User: A glutamine in a target loop sits ringed by residues from both antibody chains. What is this complex?

Expert: It is an antibody Fv modelled against Transcriptional Coactivator p15 (PC4) from Rhodobacterales. All structures and binding effects here are computed, and none is measured.

User: These are the sequences.

Target: MALITQIPKNSREEYRVTRDEFQGHDLINIRVYFASEDGEMRPDGQGASFRVSLLPDFMDALSKAEAA

Starting design: VH: QVQLKESGPGLVAPSQSLSITCTVSGFSLTDYDVNWIRQPPGKGLEWLGMIWDDGDAYYNSALKSRLSITKDNSKSQVFLKMNSLQTDDTARYYCARHSDEIGNFGAFAYWGQGTLVTVSA VL: DIQMTQTTSSLSASLGDRVTISCRASHDIDYKLNWYQQKPDGTLKLLIYYASLLASGVPSRFSGSGSGTDYSLTISNLEQEDVATYFCQQFKTDILTFGGGTKLEIK

Predicted complex (target, then binder):
Amino acid sequence: MALITQIPKNSREEYRVTRDEFQGHDLINIRVYFASEDGEMRPDGQGASFRVSLLPDFMDALSKAEAA
Amino acid sequence: QVQLKESGPGLVAPSQSLSITCTVSGFSLTDYDVNWIRQPPGKGLEWLGMIWDDGDAYYNSALKSRLSITKDNSKSQVFLKMNSLQTDDTARYYCARHSDEIGNFGAFAYWGQGTLVTVSA
Amino acid sequence: DIQMTQTTSSLSASLGDRVTISCRASHDIDYKLNWYQQKPDGTLKLLIYYASLLASGVPSRFSGSGSGTDYSLTISNLEQEDVATYFCQQFKTDILTFGGGTKLEIK
């Protein structure tokens, strides 16, 4: 698993973009992490996981959403 | 409704091959992976392997030499084949699908009822 | 492979009790742990995913906690329907592994 970047959501939460090899396939995972009381960043239930092969489709969709 | 149902031979002799079919409904095999898990009587669960939506399969290394997982997307069926059966392959065999919430990361929200396979002389 | 250990194989408690079931991984699994309930008829249900997140339709009296190698499932206010065997399962590695199970009975 490689953390690609984190994007601040608010003072206690961030989006994390990771690239993971899992069972022979490469996946992109985008998931919210929050700062718990012990200072550890822990995953929230909100997220998406998809194959790297779909990344162009996701990039295209985001470009269309930006232009709307 | 997401459903999975296993169908197997019941009783098989040692050294023979096992074939189990998982018939799915409520989703397309072109959109989801399917996993196989077994449970020997009175024992815990063992993950056997999985088949991706694109047809690529991944196996538990302990069993890889004896396992084959394939599917027929048009029939909504996933097939488990295991060769060289021994009595300790006696188990309930389940197929399962992941949760939409966690995605392709091995959390199984949908399970079949399982089918008992007994390997006995 | 990562070995998952549930040292308590069976557990007896009374209705309304709070029980905690432990699960230990041989290596750090970074919250990548699920909990399942298996009813006596063999029916399996996902309870908790990612160590602490409640699966859809699961009562809030179930909760998960832990980090690193040590995780637990807590069942508050036990009900008769909670008679089951509980399994932890890691997804940190490609080979998914389960704990040996903890059988819960109500007396």

How are residues named?

Expert: H: and L: mark the antibody's heavy and light chains, each numbered sequentially. Unprefixed residues, such as that glutamine, Q23, belong to the target.

User: H:Y58 in CDR-H2 rests against Q23 and G24. What does H:Y58N do?

Expert: It is predicted to be deleterious. Asparagine still reaches Q23 but not G24, and H:W47 loses Q23. The broad ring probably covers this loop better than a small amide.

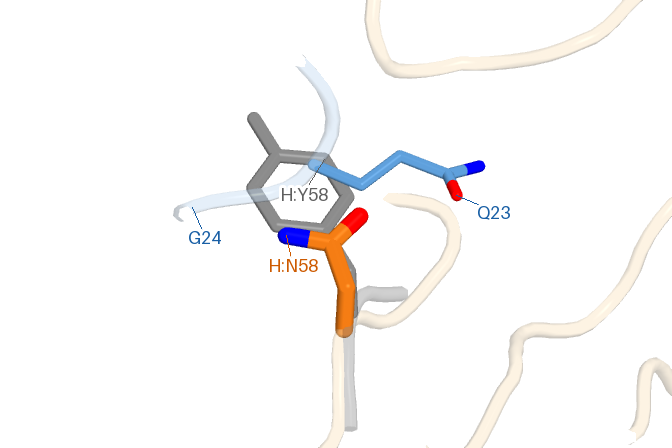
H:Y58N near Q23 and G24, with the old side chain gray, the new one orange and target residues blue. The close-ups each come from a single predicted structure, whose polar contacts are dashed; the description keeps to bonds found in a majority of the models.

User: Nearby H:D56 lies against H25. How about H:D56R?

Expert: The variant is predicted to bind more weakly. The arginine cannot be placed reliably, so contacts offer no explanation.

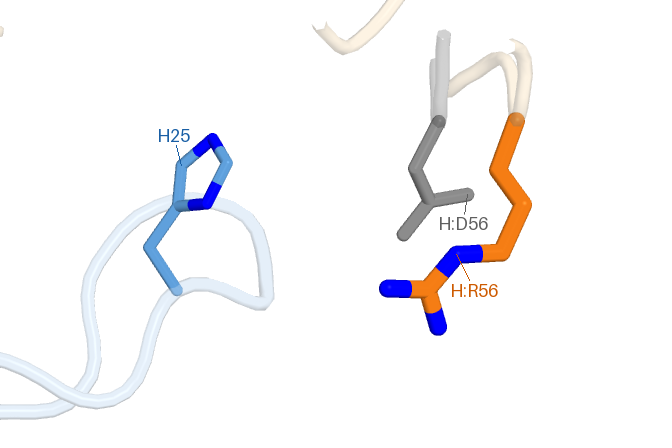
H:D56R beside H25.

User: In CDR-H3, H:N104 only grazes F22, L27 and S49. What about H:N104T?

Expert: This edit is predicted to be beneficial and is carried forward. Threonine merely brushes R31 and S49, but the backbones of H:I102 and H:G103 now hydrogen-bond to R31, and H:G103 pairs with the S49 backbone. The branched side chain may shape the loop to meet the target's strands.

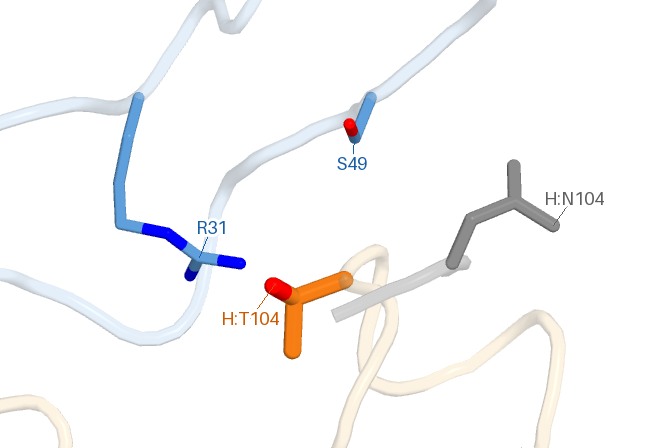
H:N104T with R31 and S49, the old binder overlaid on the new pose.

User: L:L96 in CDR-L3 touches F22. What happens with L:L96F?

Expert: Predicted binding is weaker than for the best design so far. The ring keeps F22, but H:W52 trades its bond to the Q23 backbone for another to that residue, while H:W47 loses Q23 and H:Y58 loses G24. Extra bulk seems to disturb the fit around this loop.

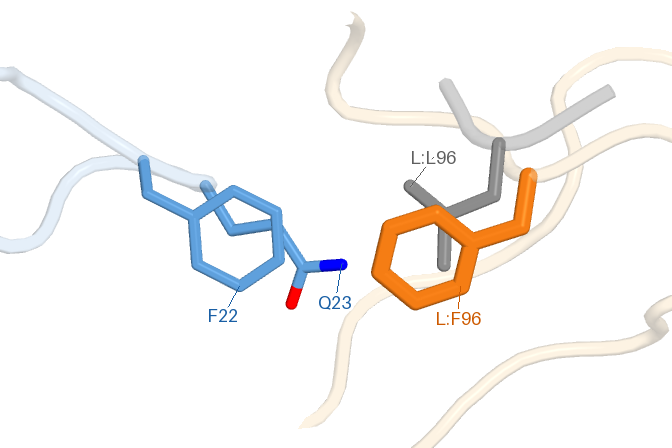
L:L96F near F22 and Q23.

User: H:D54 hydrogen-bonds to H25 and forms a salt bridge with R51. And H:D54E?

Expert: The predicted effect is neutral, so aspartate stays. Glutamate gives up the H25 bond but lies along R51 and keeps the salt bridge, suggesting that charge matters more than length.

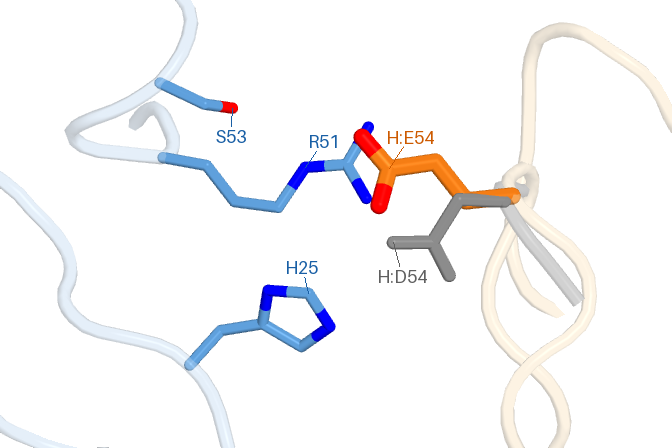
H:D54E among H25, R51 and S53.

User: L:Y31 in CDR-L1 hydrogen-bonds to E40 and leans on R42 and P43. What does L:Y31W do?

Expert: It too is predicted to be neutral and is not kept. Tryptophan touches the same residues without the hydrogen bond, so a larger ring apparently adds little.

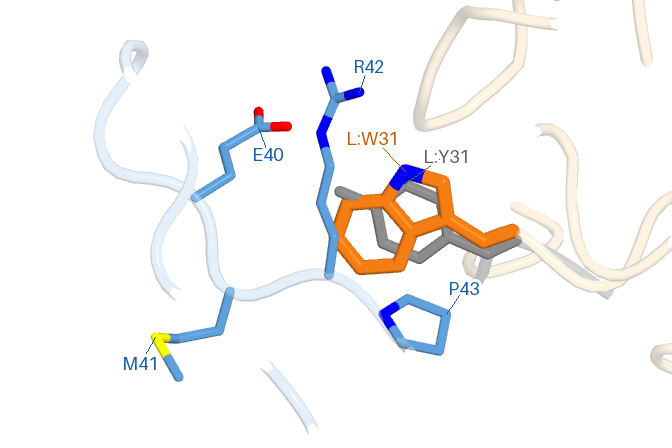
L:Y31W with E40, M41, R42 and P43.

User: H:I102 bonds to R31 through its backbone, and L:L53 in CDR-L2 contacts D44 and G45. What about H:I102T + L:L53N?

Expert: The pair is predicted to bind more tightly and becomes the best design so far. H:T102 keeps the backbone bond, while L:N53 and the framework residue L:Y49 both hydrogen-bond to the G45 backbone. Polar groups plausibly suit glycine's exposed backbone, though neither edit can be credited alone.

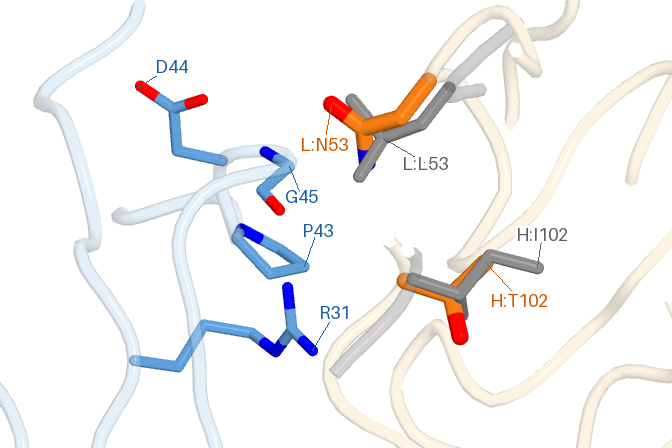
L:L53N + H:I102T near R31, P43, D44 and G45.

User: H:F105 sits against F22, L27 and S49. How does H:F105P fare?

Expert: It is predicted to be neutral, and phenylalanine remains. Proline touches only F22, and H:G103 loses its R31 bond, but H:W52 picks up L27, which may compensate.

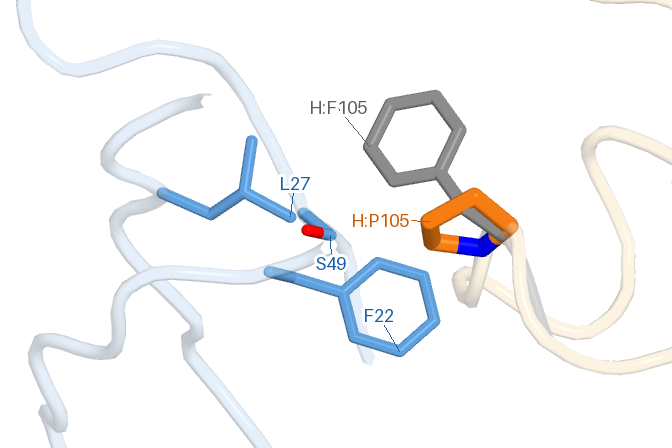
H:F105P with F22, L27 and S49.

User: The H:G103 backbone bonds to R31 and S49. What follows from H:G103Q?

Expert: Weaker binding is predicted. Glutamine meets G47 and A48 and keeps the R31 bond, but the S49 pairing disappears, as does the bond from H:T102 to R31. Losing those backbone links is a likely cause.

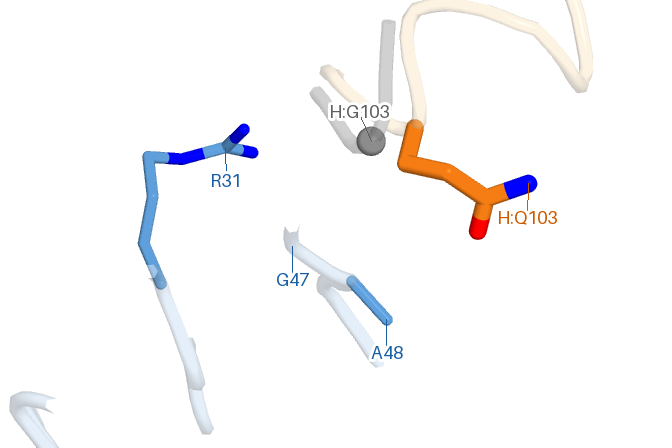
H:G103Q near R31, G47 and A48.

User: L:Y49 and L:N53 both bond to the G45 backbone. What about L:Y49R + L:N53L?

Expert: Together they are predicted to be strongly deleterious. Both G45 bonds go, L:R49 sits close to the like-charged R31, and H:T102 and H:G103 release R31. Repulsion and lost hydrogen bonds may both contribute.

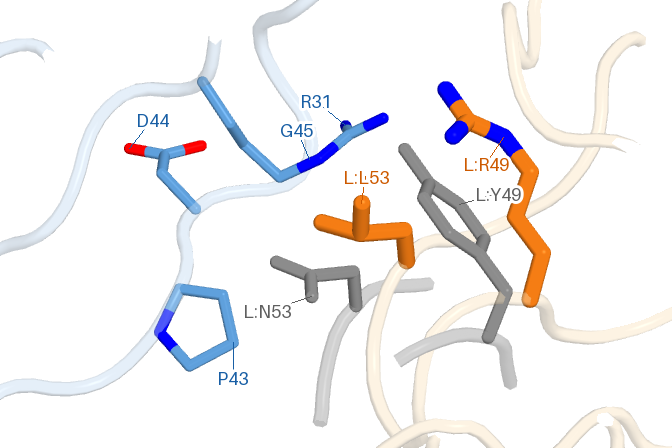
L:N53L + L:Y49R with R31, P43, D44 and G45.

User: L:D94 touches F22 and Q23, hydrogen-bonding to Q23 through both backbone and side chain. And L:D94L?

Expert: The variant is predicted to bind far more weakly. Leucine's placement is uncertain, but its side chain cannot hydrogen-bond, so a lost polar anchor at Q23 is a reasonable guess.

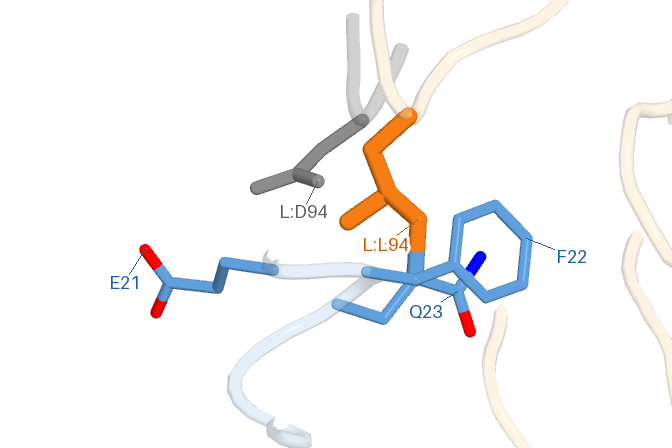
L:D94L beside E21, F22 and Q23.

User: Back to L:Y31, bonded to E40 and resting on R42 and P43. What does L:Y31M do?

Expert: It is predicted to be beneficial and joins the best design so far. Methionine keeps R42 and P43, and both L:D28 and L:D30 now form salt bridges with R42. The E40 bond goes, as do the H:T102 bond to R31 and L:Y49's hold on G45. A slim, flexible side chain may let the aspartates approach in a way that neither ring does.

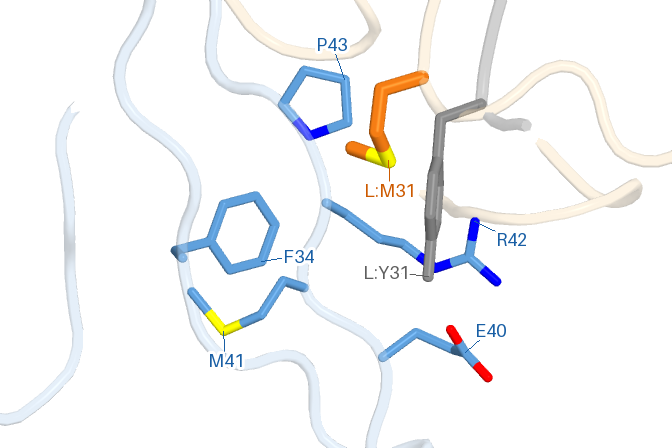
L:Y31M with F34, E40, M41, R42 and P43.

User: H:W52 contacts F22, Q23, H25 and R51 and bonds to the Q23 backbone, while L:M31 covers R42 and P43. How about H:W52S + L:M31Y?

Expert: Much weaker binding is predicted. Serine only skims H25, and neighbours lose contacts with Q23 and H25, while L:Y31 bonds to E40 and R42. Restoring tyrosine undoes a predicted gain, but removing the large indole probably adds to the damage.

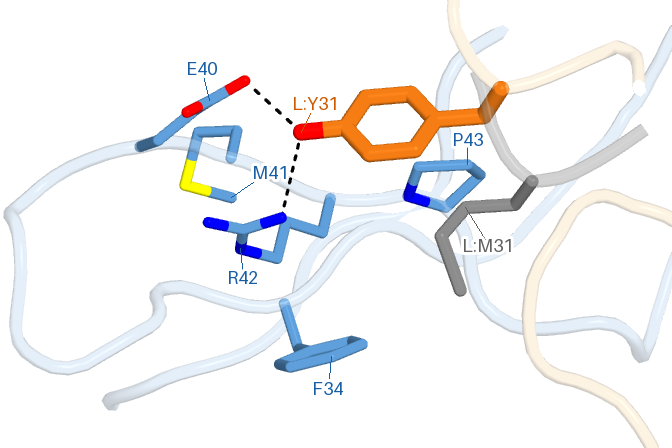
L:M31Y with F34, E40, M41, R42 and P43.

User: H:G103 holds R31 and S49 by its backbone. L:Y50 bonds to R31 and lies over P43, D44 and G45. What about H:G103S + L:Y50R?

Expert: The combination is predicted to be deleterious. Serine bonds to the S49 backbone, but the backbone pairing and R31 bond are gone. L:R50 leaves P43 and D44 and brings positive charge beside R31. Either edit could be responsible.

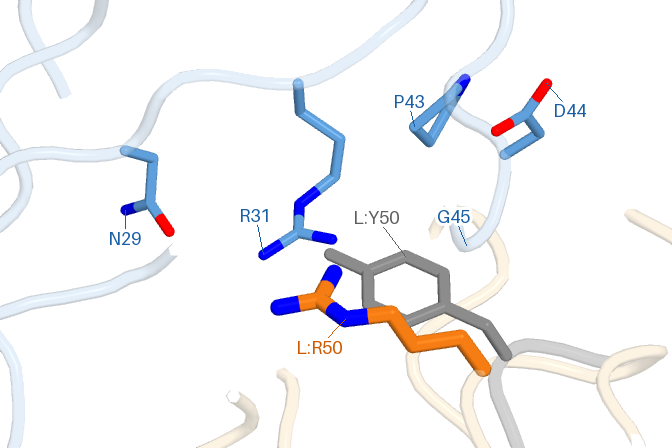
L:Y50R near N29, R31, P43, D44 and G45.

User: L:D30 pairs with R42 and touches P43, while L:F91 hardly reaches F22. What happens with L:D30Q + L:F91L?

Expert: Predicted binding becomes far weaker. L:Q30 only brushes M1, and L:L91 remains marginal at F22. Both R42 salt bridges vanish, along with H:G103's backbone bonds. Losing the charge is a plausible cause, although the leucine may also shift the loops.

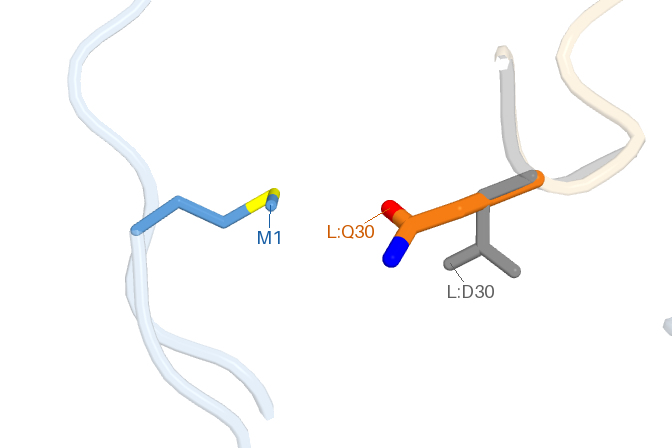
L:D30Q with M1, the old binder overlaid on the new pose.

User: With L:M31 present, H:G103 still bonds to R31 and S49. What does H:G103Q do in this background?

Expert: Here it is predicted to be neutral, and glycine is retained. Glutamine touches A48 and loses the R31 bond, but the S49 backbone pairing survives. That may be why the same edit is tolerated now and not earlier.

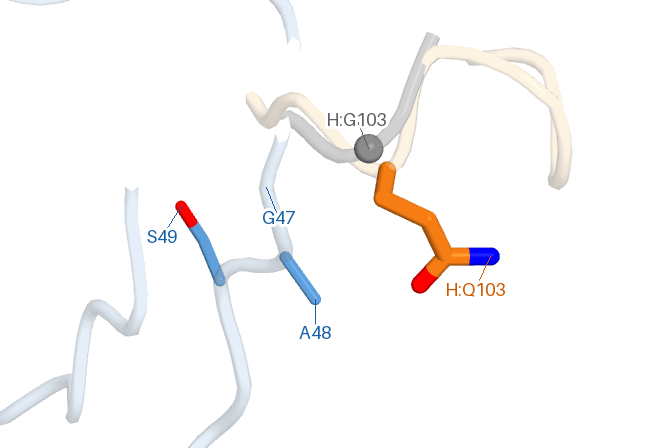
H:G103Q near G47, A48 and S49.

User: H:D56 lies against H25, and L:F91 just grazes F22. What about H:D56G + L:F91Y?

Expert: This variant is predicted to bind much more weakly. Glycine makes no lasting contact, and although tyrosine settles against F22, both L:D28 and L:D30 lose R42. Those broken salt bridges may explain the drop, but the contacts do not show which edit breaks them.

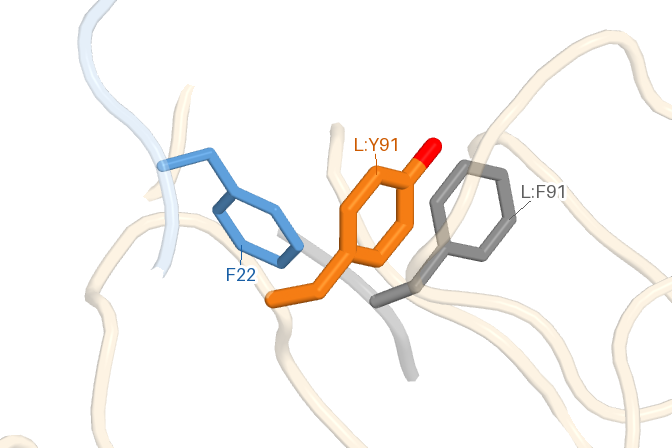
L:F91Y beside F22.

User: Which design comes out best overall?

Expert: The one carrying H:I102T + H:N104T + L:Y31M + L:L53N. It is predicted to bind far more tightly than the start, with a confidently modelled interface.

Final design: VH: QVQLKESGPGLVAPSQSLSITCTVSGFSLTDYDVNWIRQPPGKGLEWLGMIWDDGDAYYNSALKSRLSITKDNSKSQVFLKMNSLQTDDTARYYCARHSDETGTFGAFAYWGQGTLVTVSA VL: DIQMTQTTSSLSASLGDRVTISCRASHDIDMKLNWYQQKPDGTLKLLIYYASNLASGVPSRFSGSGSGTDYSLTISNLEQEDVATYFCQQFKTDILTFGGGTKLEIK

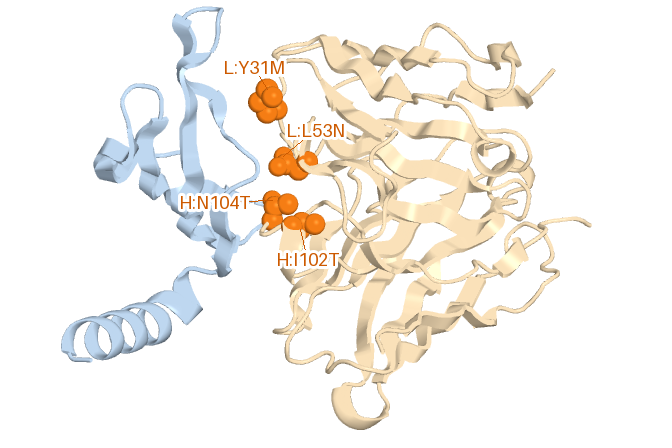
The whole final complex, with the target pale blue, the binder pale orange and side chains that differ from the start as orange spheres.

User: So what does this target want from a binder?

Expert: Around F22, Q23 and H25, the predictions favor aromatic cover from H:W52 and H:Y58, a hydrogen-bonding aspartate at L:94, leucine rather than phenylalanine at L:96, and aspartate retained at H:56.

They favor acidic partners for the target's arginines: H:D53 and H:D54 for R51, with glutamate tolerated at H:54, and L:D28 and L:D30 for R42, helped by a flexible methionine at L:31.

At R31 and S49, they favor backbone hydrogen bonds from H:G103, supported by threonine at H:104, while H:105 tolerates proline. L:Y50 suits R31 and the stretch from P43 to G45, and the polar H:T102 and L:N53 are favored as a pair.

They disfavor shrinking the aromatics around Q23 or making L:94 hydrophobic. Variants that place arginine near R31 or lose the R42 salt bridges also fare poorly in the predictions, though that evidence comes from paired edits.